The target is a Nudix hydrolase domain-containing protein from the Terrabacteria group.

Target sequence: MVVSAGLLLHRTGPSGPEVFLAHMGGPFWRNRPRAWSIPKGLVEAGEQPDATALREFAEEIGVPAPVGAADLTDLGEFRQASGKRVRVFAAAASGFSVDTVRSNTVRLELPRGSGRFVEVPEVDDARWVGVDQARELVVAGQVPALDALVALGS

Starting minibinder sequence: QEELMQLLRDIVDVIEDHLDDFKRVFGEFAEVARTGTDEDVEAFARSKRPGMFSALYDVAKKNGIEYAAALKTAADFYKYMGNKFFFYQ

Folding the sequences together gives this model.
Amino acid sequence: MVVSAGLLLHRTGPSGPEVFLAHMGGPFWRNRPRAWSIPKGLVEAGEQPDATALREFAEEIGVPAPVGAADLTDLGEFRQASGKRVRVFAAAASGFSVDTVRSNTVRLELPRGSGRFVEVPEVDDARWVGVDQARELVVAGQVPALDALVALGS
Amino acid sequence: QEELMQLLRDIVDVIEDHLDDFKRVFGEFAEVARTGTDEDVEAFARSKRPGMFSALYDVAKKNGIEYAAALKTAADFYKYMGNKFFFYQ
């Protein structure tokens, strides 16, 4: 079973609570519903999930997470349709913003056998989104994490 | 890089337009694309259905690449998208 950890930043916006979401990069998802995600990645050997969440945020968004481990609230694990589990940590970050995402990339051989590669960013956009809209935009298995955040009473 | 990005977009468009066909045949298609010769994978494409494979033939012609290369690349991309795409369902 694959385990990931993610960082769900939240803030109070003008129309209610907002969460910080990342859009999956490259042309693979430009026409897909639910192509937004809590920034997350695989927990590496010897790594604690909260450290993973902070590390993956920095790698995918291109700037350090605006919070440290002591600021995190553990929302628990959420199972996605693939059978993967995602441990989600929440943190308030009212002053945080990013103008331009500088995500890490993946290299894909294209066409196969050619020795030619294209680099595709893992994340190509990131923004604050109202929680009600976020429920429609995120990976379906992540909706319960948004509900857990709201249940905390923000 | 623009040439490669155009090929990438074209292959992804075929996958999106024929997603149900890809899902239905992918196990067998992926195996022949992984282990087979160029002739094997092209024969597989001719024997199964014209839609998704016909579209990949057109992509190969448009982009000046071999049909087998387009087929194998589409299998690779579908597998990559499948790992990510299933998270969305």

All structures and binding effects described here are computed, not observed in experiments.

Does Asp76→Met + Phe86→Met make the binder stick better? Binder Asp76 forms a salt bridge with target Arg112, while Phe86 grazes target Ser82.

Prediction: No, binding is far worse, and the start remains the working design. The variant cannot be placed reliably on the target. Losing the salt bridge is a plausible cause, though neither edit is tested alone.

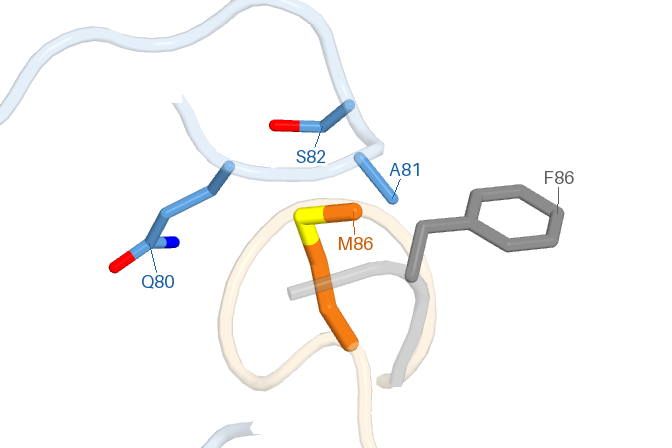
Phe86→Met near target Gln80, Ala81 and Ser82, with the old side chain gray, the new one orange and target residues blue. Here and below, any dashes link polar atoms that lie close in one sampled model; the description keeps to bonds found in a majority of the models.

Is binding better after Leu8→Val + Ala33→Gln, or not? In the binder's first helix, Leu8 rests on target Pro27 and Phe28, and Ala33's backbone hydrogen-bonds to target Arg112.

Prediction: It is worse, so both edits are dropped. No dependable complex emerges. Valine may be too short for the hydrophobic patch, or glutamine too bulky for its position.

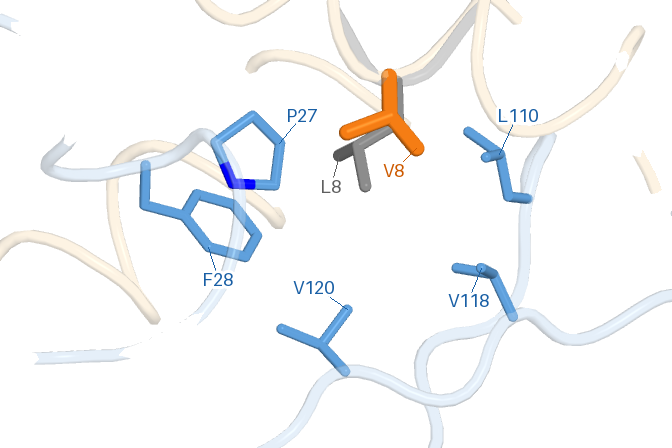
Leu8→Val among target Pro27, Phe28, Leu110 and Val118.

Does Thr73→Asp + Tyr88→Asp leave the target more firmly bound? Binder Thr73 touches target Pro111 and hydrogen-bonds to the Arg112 backbone. Tyr88, in the binder's tail, skims target Trp29, Pro33 and Arg34.

Prediction: No, about as firmly, and the working design stays. Asp73 keeps the backbone bond, while Asp88 hydrogen-bonds to target Gln80 and Ser82 and pairs with target Lys84. Binder Leu7 and Ile65 lose target Pro111, so gains and losses may cancel.

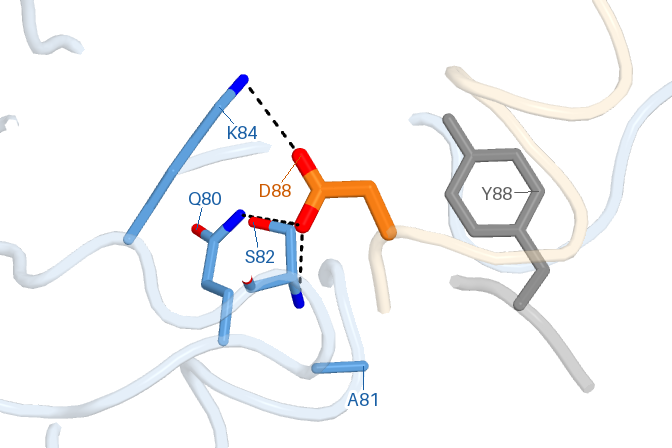
Tyr88→Asp beside target Gln80, Ser82 and Lys84.

Does Glu16→Trp + Phe86→Asp make this a weaker binder? Binder Glu16 hydrogen-bonds to target Asn31 and lies against Arg32, while Phe86 only brushes target Ser82.

Prediction: Not weaker; stronger, in fact, and this variant becomes the working design. Trp16 lies against target Trp29 and Arg32 and hydrogen-bonds to the Phe28 backbone. Asp86 bonds to the backbone of target Ala81 and Ser82. A broad ring plausibly suits the first site and a hydrogen-bond acceptor the second, but their contributions cannot be separated.

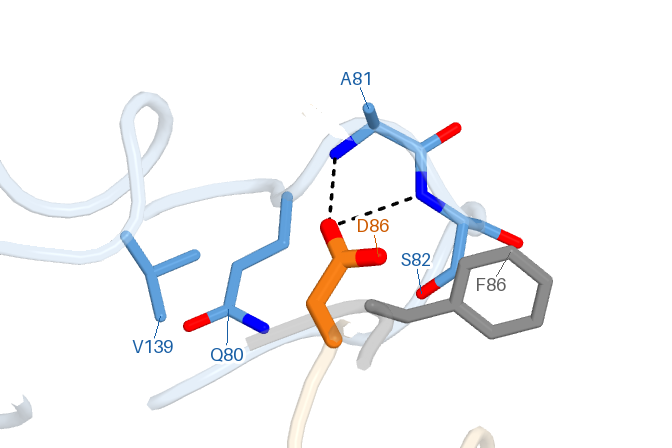
Phe86→Asp with target Gln80, Ala81, Ser82 and Val139.

Would Tyr88→Thr strengthen the binder's grip? In the working design, Tyr88 sits against target Ala81 and Ser82.

Prediction: No, binding stays roughly where it is, and tyrosine is retained. Thr88 touches target Ala81 and hydrogen-bonds to the Ser82 backbone, suggesting that a small polar side chain can stand in for the ring.

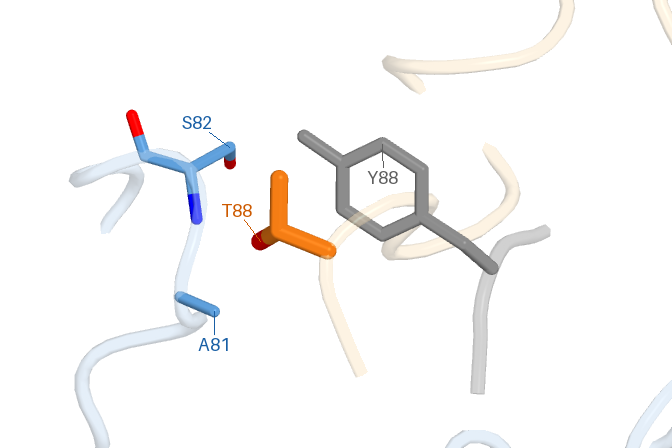
Tyr88→Thr next to target Ala81 and Ser82.

Is Trp16→Pro a favourable edit for binding? Binder Trp16 contacts target Trp29, Arg32 and the Phe28 backbone.

Prediction: No, highly unfavourable, so tryptophan stays. Pro16 makes no lasting contact, and binder Tyr80 loses target Phe28. Proline offers neither the broad surface nor the hydrogen-bond donor, and it probably disturbs the helix too.

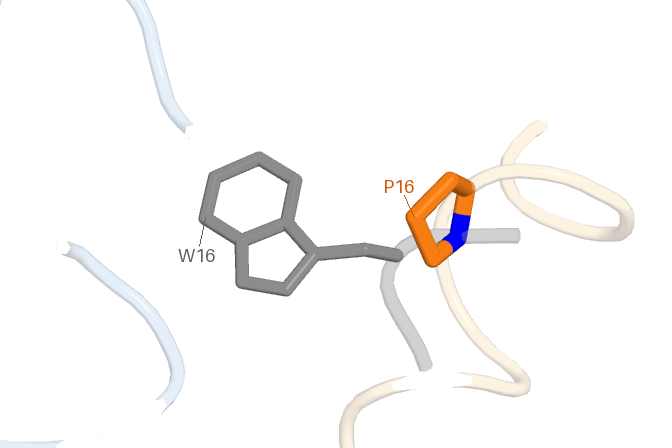
Trp16→Pro, with no target residue near enough to draw.

Does Leu8→Ile + Gln89→Met help the binder stick? Binder Leu8 now touches target Pro27 and Leu110, while terminal Gln89 leans on target Arg34 and hydrogen-bonds to its backbone.

Prediction: No, it makes binding worse, and neither edit is kept. Ile8 holds both contacts and adds target Val118, but Met89 only skims target Ala81 and Ser82. The lost hydrogen bond may matter, as may isoleucine's different branching within a helix.

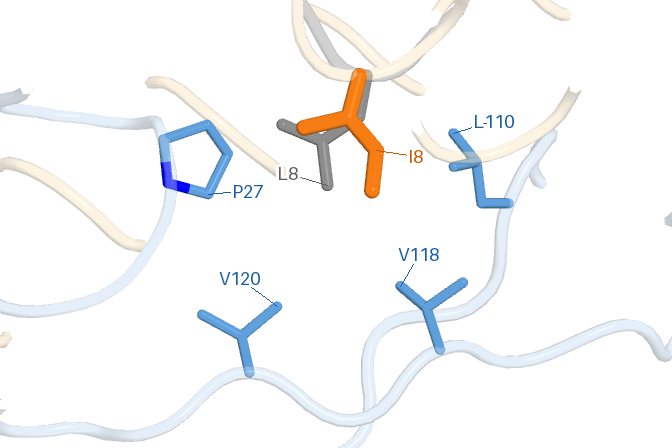
Leu8→Ile among target Pro27, Leu110, Val118 and Val120.

Is binding better after Met81→Phe, or not? Met81, in the binder's fourth helix, nestles against target Phe28 and Trp29.

Prediction: It is far worse, and methionine remains. Phe81 meets target Val106 and Val120 instead, while binder Phe77 loses target Leu110 and binder Tyr80 loses target Phe28. A rigid ring apparently cannot fit where the flexible chain does, and unsettles its neighbours.

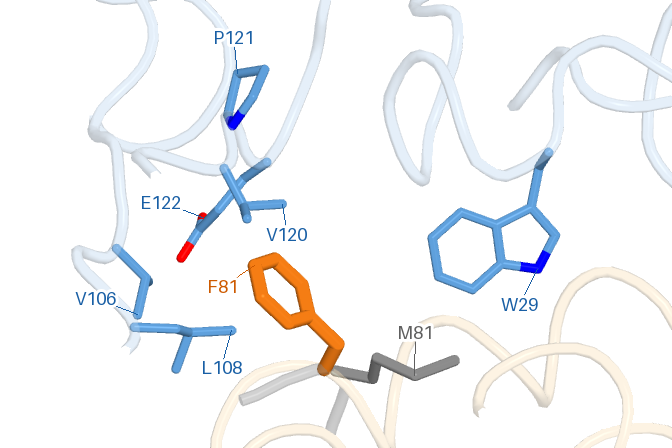
Met81→Phe with target Trp29, Val106, Leu108 and Val120.

Does Asp13→Tyr + Asp76→Glu hold the target more firmly than the working design does? The two aspartates form salt bridges with target Arg30 and Arg112, respectively.

Prediction: No, far less firmly, and the variant is set aside. Its position on the target is uncertain. Tyrosine removes one charge and glutamate shifts the other outward, so either salt bridge could suffer.

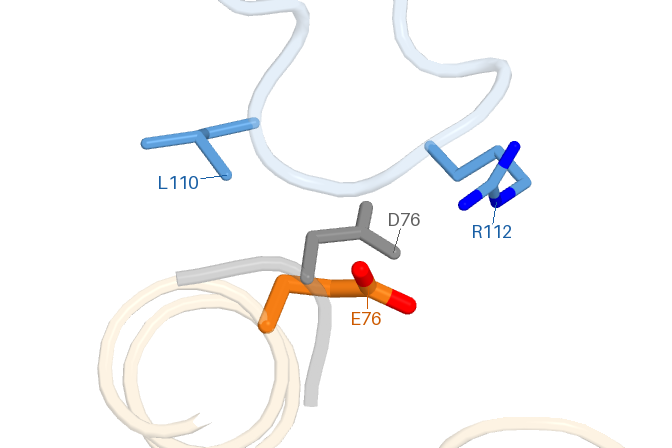
Asp76→Glu near target Leu110 and Arg112.

Does Phe87→Ile weaken the binder? Phe87, in the tail, rests against target Trp29.

Prediction: No, it strengthens binding, and Ile87 joins the working design. It makes only glancing contact with Trp29, but binder Phe85 gains target Phe28, Asp86 gains target Ala81, and Gln89 bonds to the backbone of target Ala140. Although some other contacts disappear, the smaller side chain may let the tail settle better.

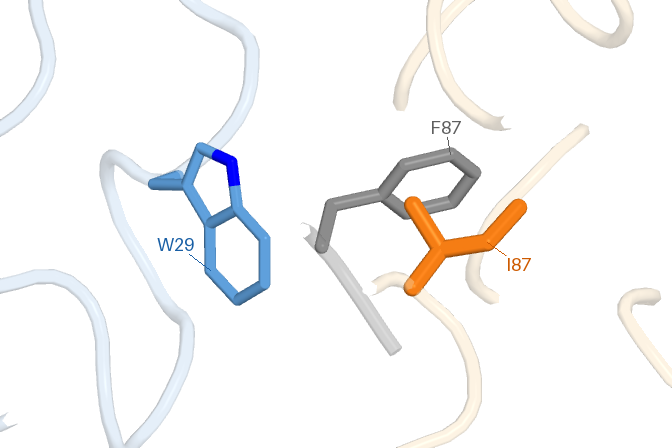
Phe87→Ile beside target Trp29.

Would Phe77→Ile + Gly82→Ser tighten the grip? In the fourth helix, binder Phe77 contacts target Phe28, Leu108 and Leu110, and Gly82 just reaches target Lys84.

Prediction: Yes, it strengthens binding, and both edits are carried forward. Ile77 only brushes target Phe28 and Leu110, while the backbone of binder Ser82 hydrogen-bonds to target Lys84. Binder Leu8 trades target Phe28 for Leu108. Replacing glycine may steady the helix, and removing the ring may let neighbours repack, but neither effect is isolated.

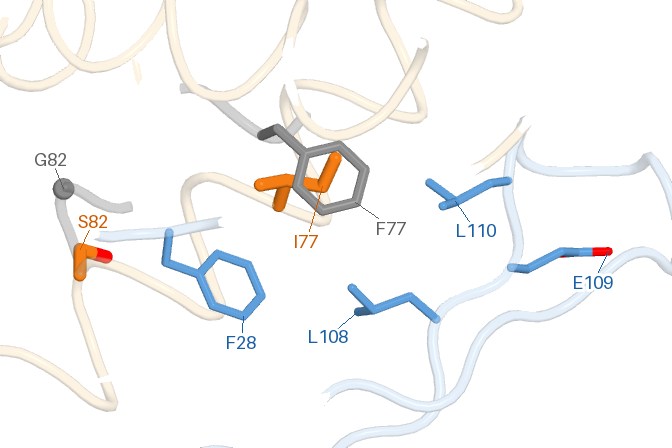
Phe77→Ile + Gly82→Ser with target Phe28, Leu108 and Leu110.

Is Thr73→Asp favourable on its own? Binder Thr73 still sits on target Pro111 and hydrogen-bonds to the Arg112 backbone.

Prediction: No, unfavourable, so threonine stays. Asp73 preserves both contacts, yet binder Leu7 and Ile65 lose target Pro111, as in the earlier variant with this edit. A charge probably suits this hydrophobic cluster poorly, a cost that Asp88 may have offset before.

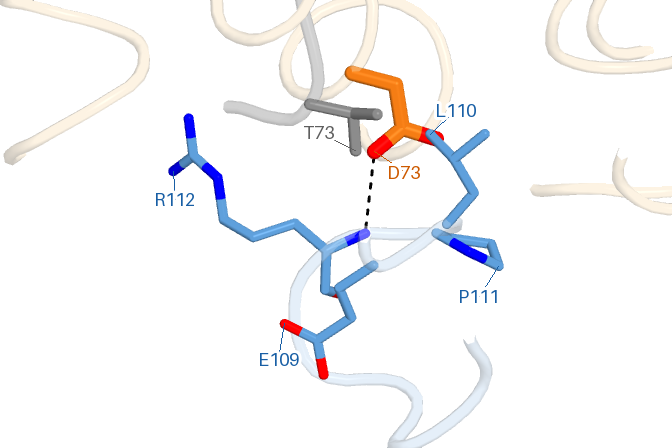
Thr73→Asp beside target Leu110, Pro111 and Arg112.

Does Gln89→Met alone make the binder stick better? Binder Gln89 now lightly touches target Arg34, Ala81 and Ala140.

Prediction: No, binding is worse, and glutamine is kept. Met89 finds no stable partner, binder Tyr80 loses its hydrogen bond to target Glu122, and binder Ser82 loses its bond to target Lys84. A polar end may help position the tail, though the contacts do not explain these distant losses.

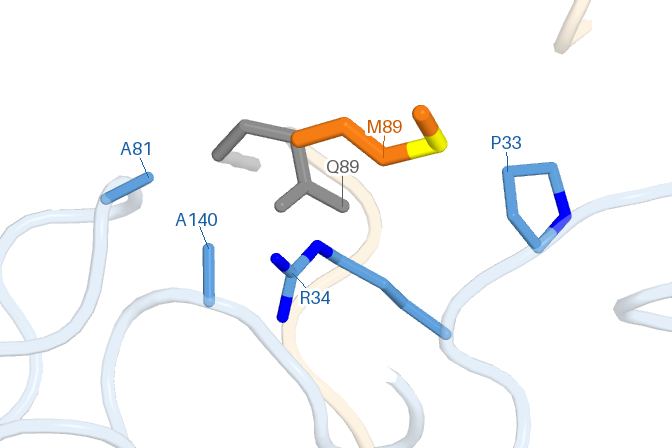
Gln89→Met near target Arg34, Ala81 and Ala140.

Is binding better after Lys72→Ile + Gln89→Tyr, or not? Binder Lys72 lies along target Arg112 and bonds to it through its own backbone, while Gln89 grazes target Arg34, Ala81 and Ala140.

Prediction: It is far worse, and the working design stands. Ile72 touches Arg112 without the hydrogen bond, Tyr89 rests on target Ala140, and binder Leu7 loses target Leu110 and Pro111. A looser hold on that target loop may contribute, as may replacing glutamine.

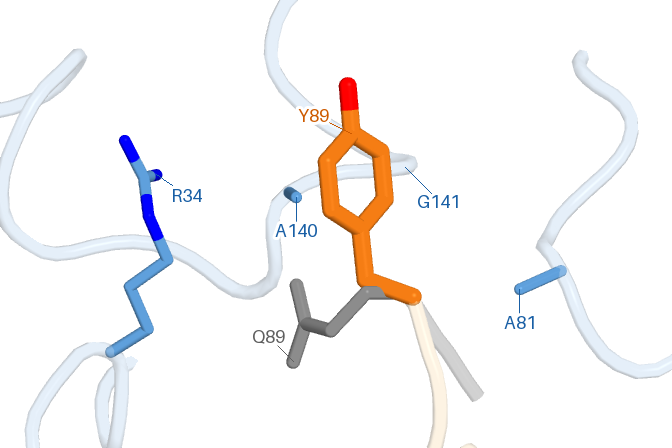
Gln89→Tyr with target Arg34, Ala81, Ala140 and Gly141.

Does Leu4→Ile + Lys72→Tyr leave the target more firmly bound? Binder Leu4 contacts target Leu110, Arg116 and Val118, and Lys72 makes its backbone bond to target Arg112.

Prediction: No, far less firmly, so neither edit is adopted. Ile4 keeps the same partners, but Tyr72 touches Arg112 without the bond, and binder Tyr80 loses target Glu122. Both variants replacing Lys72 lose that backbone bond, suggesting that lysine supports the local geometry, although each carries a second edit.

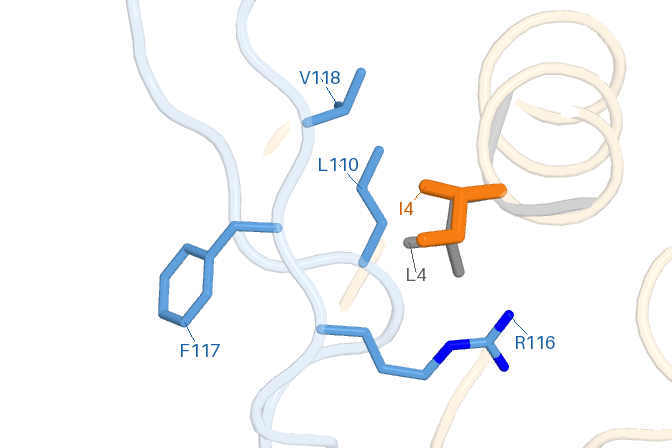
Leu4→Ile among target Leu110, Arg116, Phe117 and Val118.

The best design overall carries Glu16→Trp + Phe77→Ile + Gly82→Ser + Phe86→Asp + Phe87→Ile. It is predicted to bind far better than the start, with a confidently modelled interface.

Final sequence: QEELMQLLRDIVDVIWDHLDDFKRVFGEFAEVARTGTDEDVEAFARSKRPGMFSALYDVAKKNGIEYAAALKTAADIYKYMSNKFDIYQ

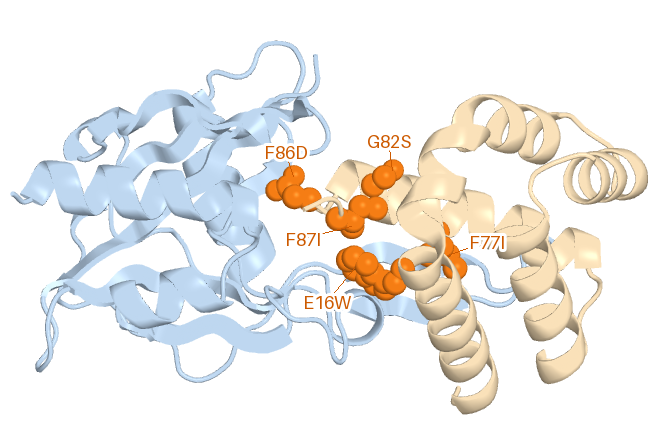
The whole final complex, with the target pale blue, the binder pale orange and side chains that differ from the start as orange spheres.

For this target, the predictions favour a hydrophobic centre with polar anchors around it. Binder Leu4, Leu7, Leu8, Val12, Tyr80 and Met81 cover the surface formed by target Pro27, Phe28, Leu108, Leu110 and Val118. Position 81 does better with flexible methionine than with phenylalanine, and position 73 with threonine than with aspartate. The preferred designs place a broad ring at position 16, against target Trp29 and Arg32.

Around that centre, the models favour aspartates facing the target's positive charges: Asp13 at Arg30, Asp76 at Arg112, and Asp86 at Lys40 and Lys84. The binder's own Lys84 pairs with target Glu56, Glu60 and Glu122. More bulk is not always expected to help, since isoleucine outperforms phenylalanine at binder position 87, and at 77 when accompanied by Ser82. Position 88 appears tolerant of smaller polar residues.

The predictions argue against proline at binder position 16 and methionine at 89. With less certainty, because the edits come in pairs, they also favour leaving binder Leu8, Asp13, Lys72 and Asp76 in place.